Nanobody design against an Enterococcaceae ribonuclease P protein component

Target sequence: MKKAYRIKKEKEFQQIIENKQSFANRNFIVYVYESPENTHFRVGLSVGKKVGNAVTRNYVKRLIRTSLYDMKGMIQPNYNIVLIARPQVINLSLEEVKKNIVHVFKLANLMK

Starting nanobody, numbered sequentially along the chain: QVQLQESGGGLVQAGGSLRLSCAASGRTDSIEAMGWFRQAPGKEREFVAAIGLSSGRTYDADSVKGRFAISRDNAKNTVYLQMNSLKPEDTAVYYCAAFSDERLFRRKELADYWGQGTQVTVSS

Modelled complex:
Amino acid sequence: MKKAYRIKKEKEFQQIIENKQSFANRNFIVYVYESPENTHFRVGLSVGKKVGNAVTRNYVKRLIRTSLYDMKGMIQPNYNIVLIARPQVINLSLEEVKKNIVHVFKLANLMK
Amino acid sequence: QVQLQESGGGLVQAGGSLRLSCAASGRTDSIEAMGWFRQAPGKEREFVAAIGLSSGRTYDADSVKGRFAISRDNAKNTVYLQMNSLKPEDTAVYYCAAFSDERLFRRKELADYWGQGTQVTVSS
């Protein structure tokens, strides 16, 4: 994923989660914030310490970023998103991660 | 696998002070932030204050700014909430919360661990 797609700043995370528009499945929670000026979506990842050690968290982040890259053209551009991994994601293959992101994004009306 | 134990609640006159403590035990290496939420009768649990355990950065709700101060003692895995200039509207059950990602501290739904709560009653 290109850096322009990433949300890292704490203040931006707070703005999105304070909007209180959230959707979840067993593996992910997603918060959405409409941003009409966007030319593409932006996404911040939360893979917290409850998921595992740094090696495990970096692996999970890589799976998520690969999945988002594969589907970037199918995601609505006018949103800023916080995607939170639940601990169960450690048990998923890449294809299962992608399927579960698509599922929660459909619940959140983020898919084109 | 983190347990949170609150203490320090009680009855106090308006204008008084209390100090709440929350001791964390278990897998404390799995948490990045600790904080306090409160719930008055008939109201939703609301954010009060939080502290990053590594960064030491503190955050306060506007309703308590200047009156409450959060602090930490990492050697004891404990955070404290110093509550000064207490008002009757501060009356609530105060809950300790812990977060595995400190960027998520303002949302009660995103806390990974909760204490059992301690009652604070401020009489007029």

All structures and binding effects described here were computed, not measured, and remain predictions however believable they seem.

The first mutant was Y59K+Y113P. In CDR2, Y59 had hydrogen-bonded to and rested against target E10, while Y113 in CDR3 only grazed target K50. The predicted effect was negative. K59 found no stable partner, P113 stayed peripheral, and binder R106 lost its salt bridge to target E18. Either change could have been responsible.

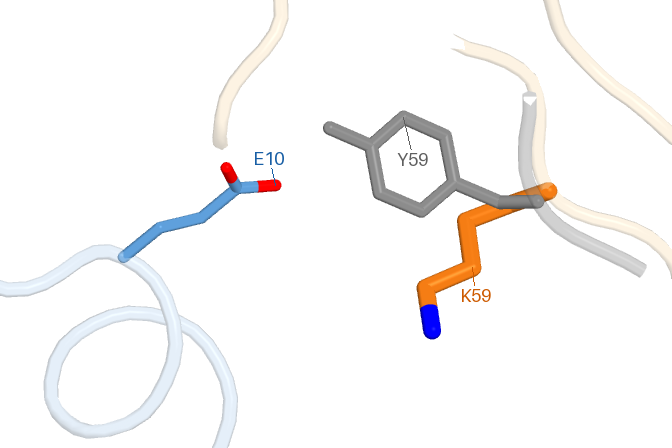
Y59K beside target E10, with the old side chain gray, the new one orange and target residues blue. Only one of the repeated predictions is pictured each time, with dashes for its possible hydrogen bonds; the text counts only contacts that most of the models share.

D29P+R106V altered a CDR1 residue that brushed target K49 and the CDR3 arginine that touched target Q14 and paired with E18. This too had a negative predicted effect. P29 made a backbone hydrogen bond to K49, and V106 lay against target Q14, I17 and E18. Valine cannot form the salt bridge, a possible but unisolated cause.

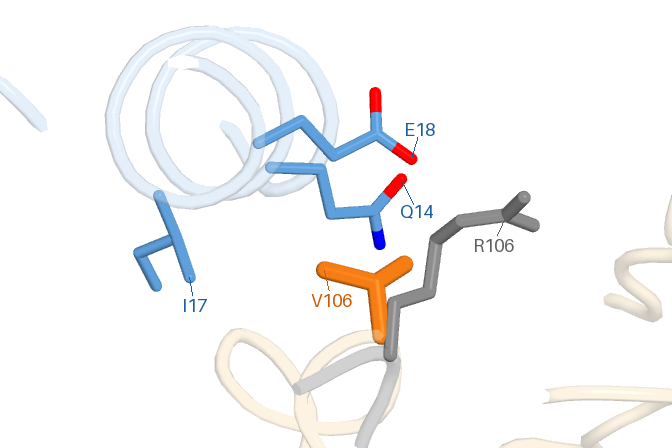
R106V with target Q14, I17 and E18.

S100D+R106F replaced the same arginine along with CDR3's S100, which lay along target G48, K49 and K50 and shared a backbone hydrogen bond with K49. The predicted effect was again negative. D100 gained a salt bridge to K50, but F106 only leaned on Q14 and E18, and the new charge pair may not have repaid the lost one.

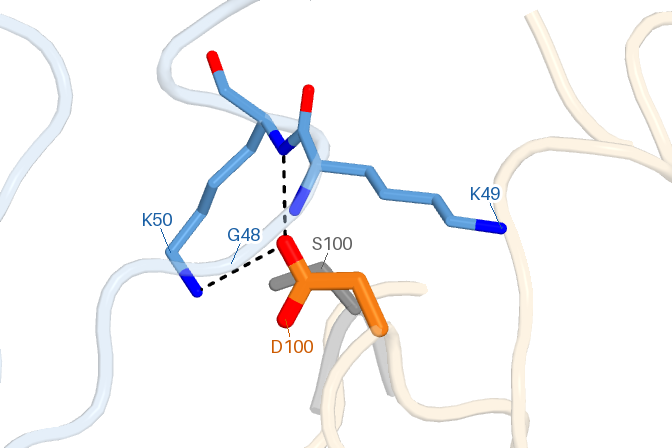
S100D with target G48, K49 and K50.

L104F enlarged a CDR3 leucine seated on target I17 and I84. Its predicted effect was negative. The ring also reached target F13 and S46, but binder Y59 and R103 no longer packed against target E10, suggesting that the bulk displaced neighboring contacts.

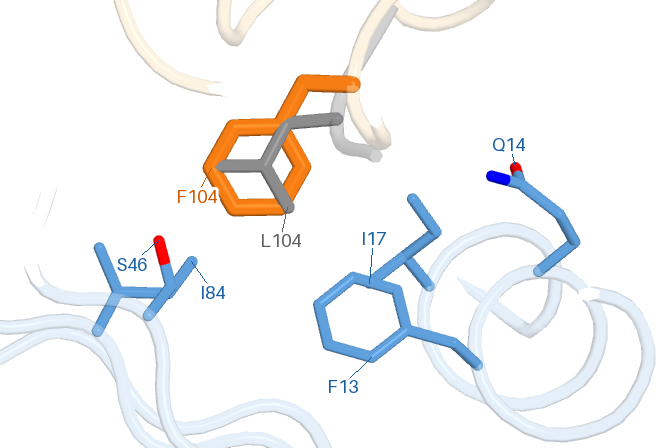
L104F among target F13, Q14, I17, S46 and I84.

In S30W+R107Y, the CDR1 serine had skimmed target K49 and K50, and the CDR3 arginine had touched target I17 and the like-charged K20. The predicted effect was strongly negative. W30 covered both lysines and Y107 hydrogen-bonded to target E18, but binder R103 lost its bond to target Q14 and L104 left target I84. The two aromatics may together have unseated CDR3.

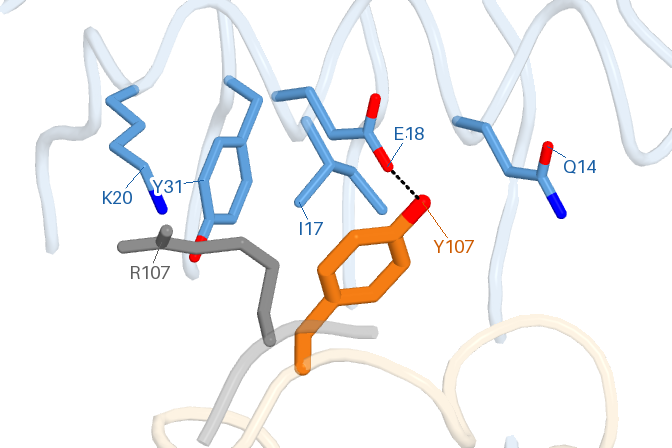
R107Y with target Q14, I17, E18, K20 and Y31.

D101N removed the charge from a CDR3 aspartate that hydrogen-bonded to S46 on a target strand. A large negative effect was predicted. The complex could not be modelled reliably, so the new contacts were unknown. Since asparagine is nearly the same size, the carboxylate itself probably mattered.

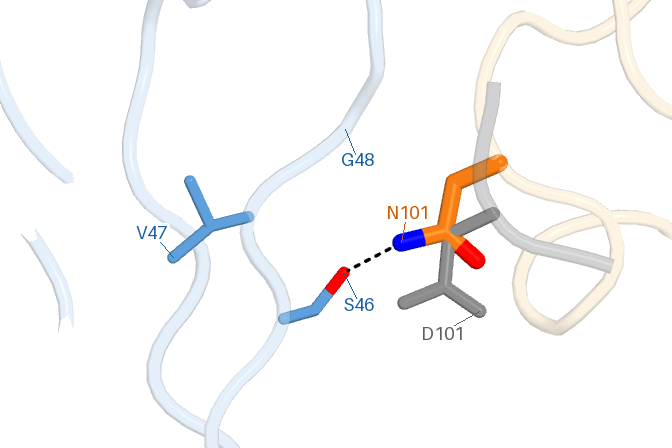
D101N near target S46, V47 and G48.

S30I changed only the serine at the fringe of target K49 and K50. The predicted effect was positive, and this mutant replaced the starting design as the current lead. I30 settled against K49, probably using the nonpolar stretch of the lysine side chain, which serine was too small to cover.

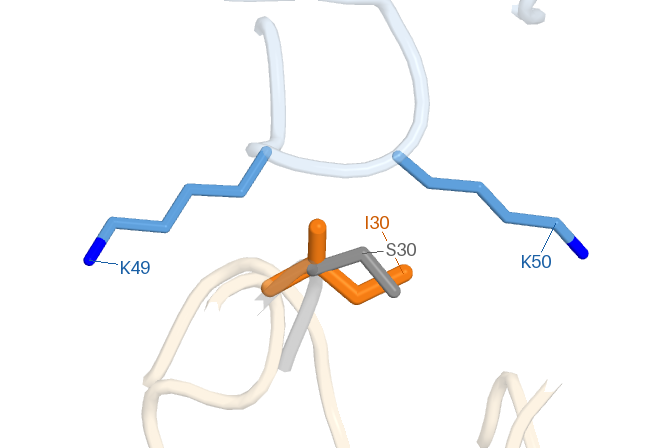
S30I beside target K49 and K50.

E32D+S55G shortened a CDR1 glutamate resting on target K49 and replaced a CDR2 serine with no lasting target contact. With a positive predicted effect, it became the current lead. D32 kept the packing and added a salt bridge to K49, while G55 stayed clear of the target. The shorter acid plausibly placed its charge better, although the two changes were not separated.

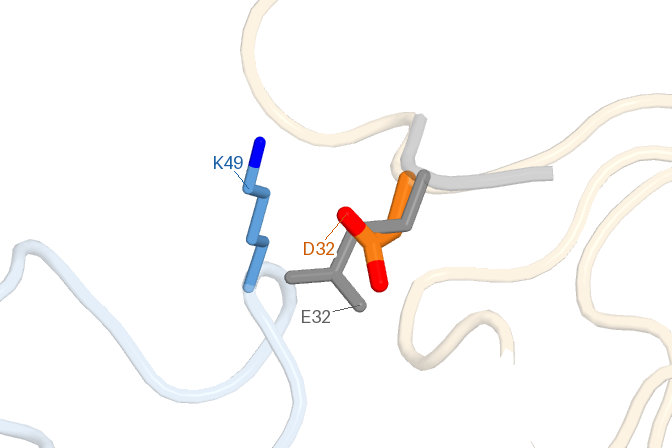
E32D beside target K49.

D29E lengthened the CDR1 aspartate that brushed target K49. The predicted effect was neutral, and the change was not kept. E29 remained just as marginal, so the extra reach apparently offered nothing.

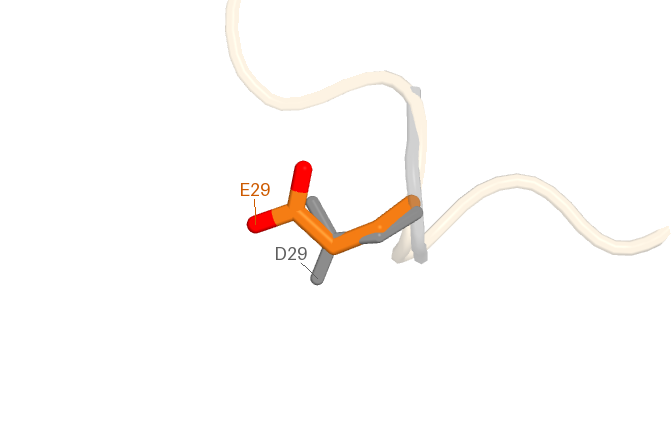
D29E, with no target residue close enough to be drawn.

D101Y put an aromatic ring in place of the aspartate bonded to target S46. The predicted effect was strongly negative. Y101 lay against target G48 and I84 without that bond, and the interface rearranged: binder E102 paired with target K61, R103 displaced R57 as the salt-bridge partner of target E10, and S100 lost packing. Together with D101N, this suggested that the aspartate held CDR3 in position.

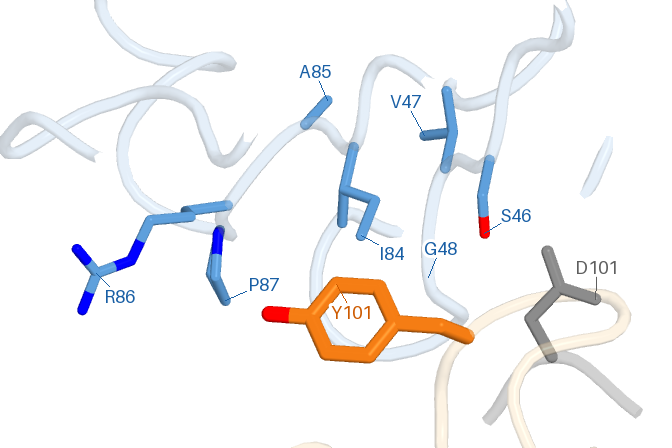
D101Y with target S46, V47, G48 and I84.

I30W enlarged the isoleucine, which in the current lead touched both target K49 and K50. The predicted effect came out negative. W30 touched the same lysines, while binder R57 and Y59 lost contacts with target E10 and F105 left target Q14. The larger ring may have tilted the nanobody away from that helix.

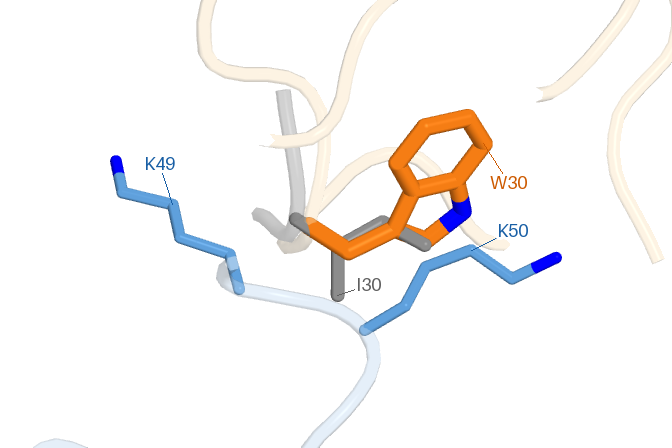
I30W beside target K49 and K50.

Y59N replaced the tyrosine bonded to target E10. Its predicted effect was negligible, and the current lead stayed. N59 made no persistent target contact, while binder L104 picked up target I17. The tyrosine's bond therefore seemed dispensable, and its loss alone was unlikely to explain the Y59K+Y113P result.

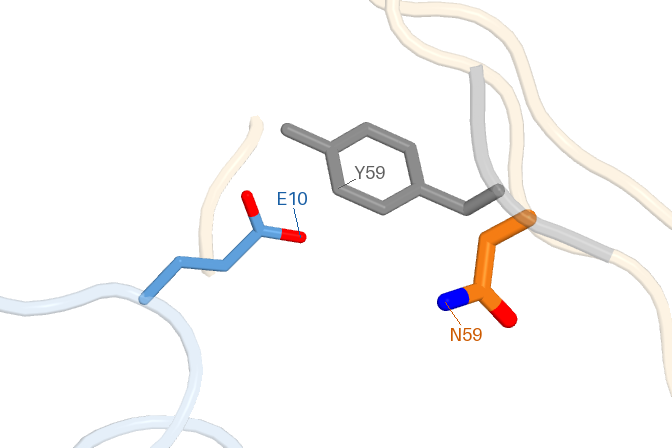
Y59N near target E10.

R103S shortened a CDR3 arginine that lay on target F13, bonded through its backbone to target Q14 and hydrogen-bonded to the backbone of target L45. The predicted effect was sharply negative. S103 retained F13 and Q14 but lost L45, so the long side chain's link from helix to strand was probably important.

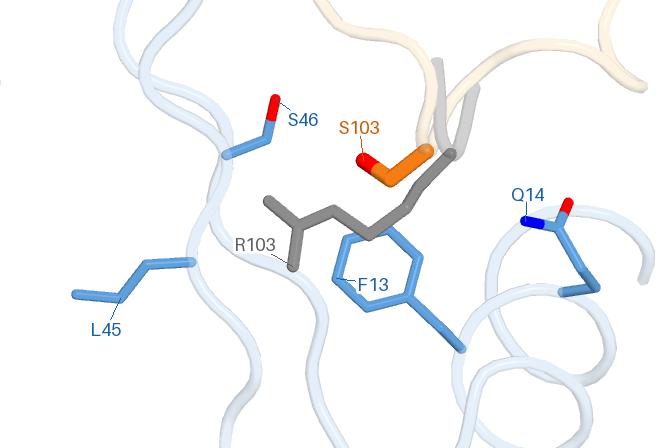
R103S with target F13, Q14, L45 and S46.

L110W introduced a much larger side chain where a CDR3 leucine sat on the target strand residues Y31 and I84. A strongly negative effect was predicted. No dependable binding arrangement emerged, leaving the cause uncertain, though tryptophan may not have fitted this hydrophobic site.

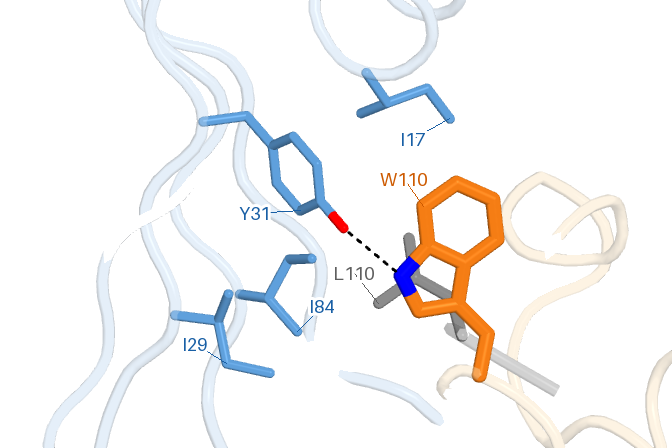
L110W among target I17, I29, Y31 and I84.

E102W replaced a CDR3 glutamate that had no stable contact in the current lead and had initially sat near target E10. The predicted effect was positive, making this the current lead. W102 packed against E10. It probably helped by adding a broad contact surface, and perhaps by removing an acid from the vicinity of another.

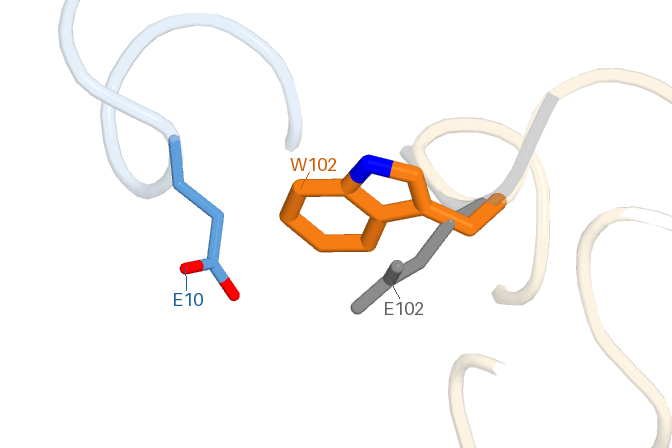
E102W beside target E10.

L110I swapped the leucine on target Y31 and I84 for its isomer. The predicted effect was strongly negative, and the change was dropped. I110 kept Y31 but touched target I17 instead of I84. With size and hydrophobicity essentially unchanged, the site appeared to depend on leucine's particular shape.

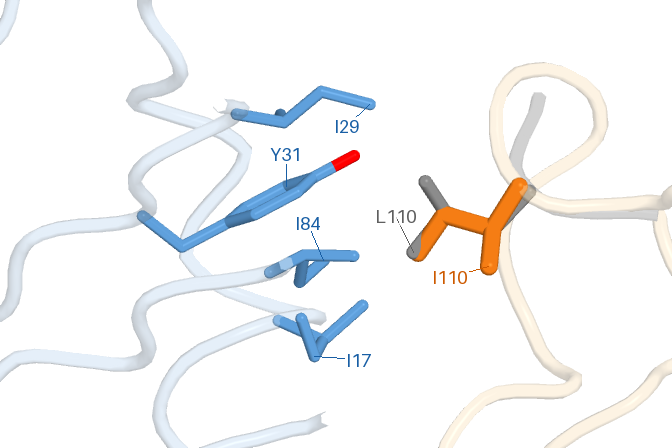
L110I among target I17, I29, Y31 and I84.

The best design overall carried S30I+E32D+S55G+E102W. Its predicted binding was far better than that of the starting nanobody, and its interface was modelled with confidence.

Final sequence: QVQLQESGGGLVQAGGSLRLSCAASGRTDIIDAMGWFRQAPGKEREFVAAIGLSGGRTYDADSVKGRFAISRDNAKNTVYLQMNSLKPEDTAVYYCAAFSDWRLFRRKELADYWGQGTQVTVSS

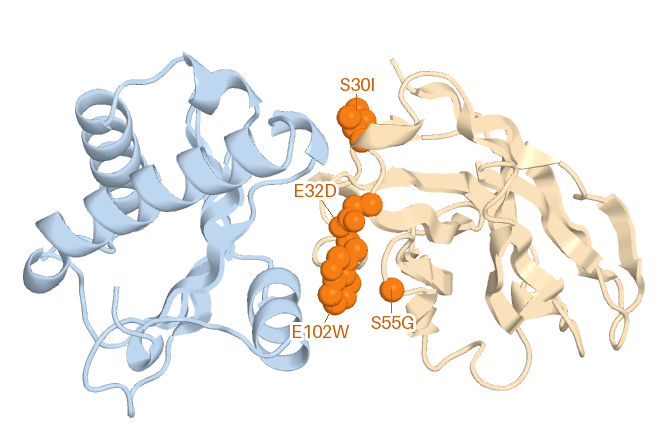
The final complex, with the target pale blue, the binder pale orange and side chains differing from the start as orange spheres.

For this target, the predictions favored preserving the CDR3 core: aspartate at 101 for target S46, arginine at 103 to reach the target L45 backbone, and leucines at 104 and 110 for the hydrophobic patch formed by target F13, Y31 and I84. They also leaned toward keeping R106 opposite target E18, although it was only replaced alongside other changes.

The predicted gains lay around that core. Target K49 and K50 suited a medium-sized hydrophobic residue at binder position 30 and probably a short acid at 32, with binder S100 and D112 retaining their contacts there. Target E10 suited tryptophan at binder position 102 alongside the R57 salt bridge, while positions 29 and 59 each tolerated a substitution. The predictions argued against large aromatics at 30, 101, 104 and 110, against shortening R103, and against even the conservative changes D101N and L110I.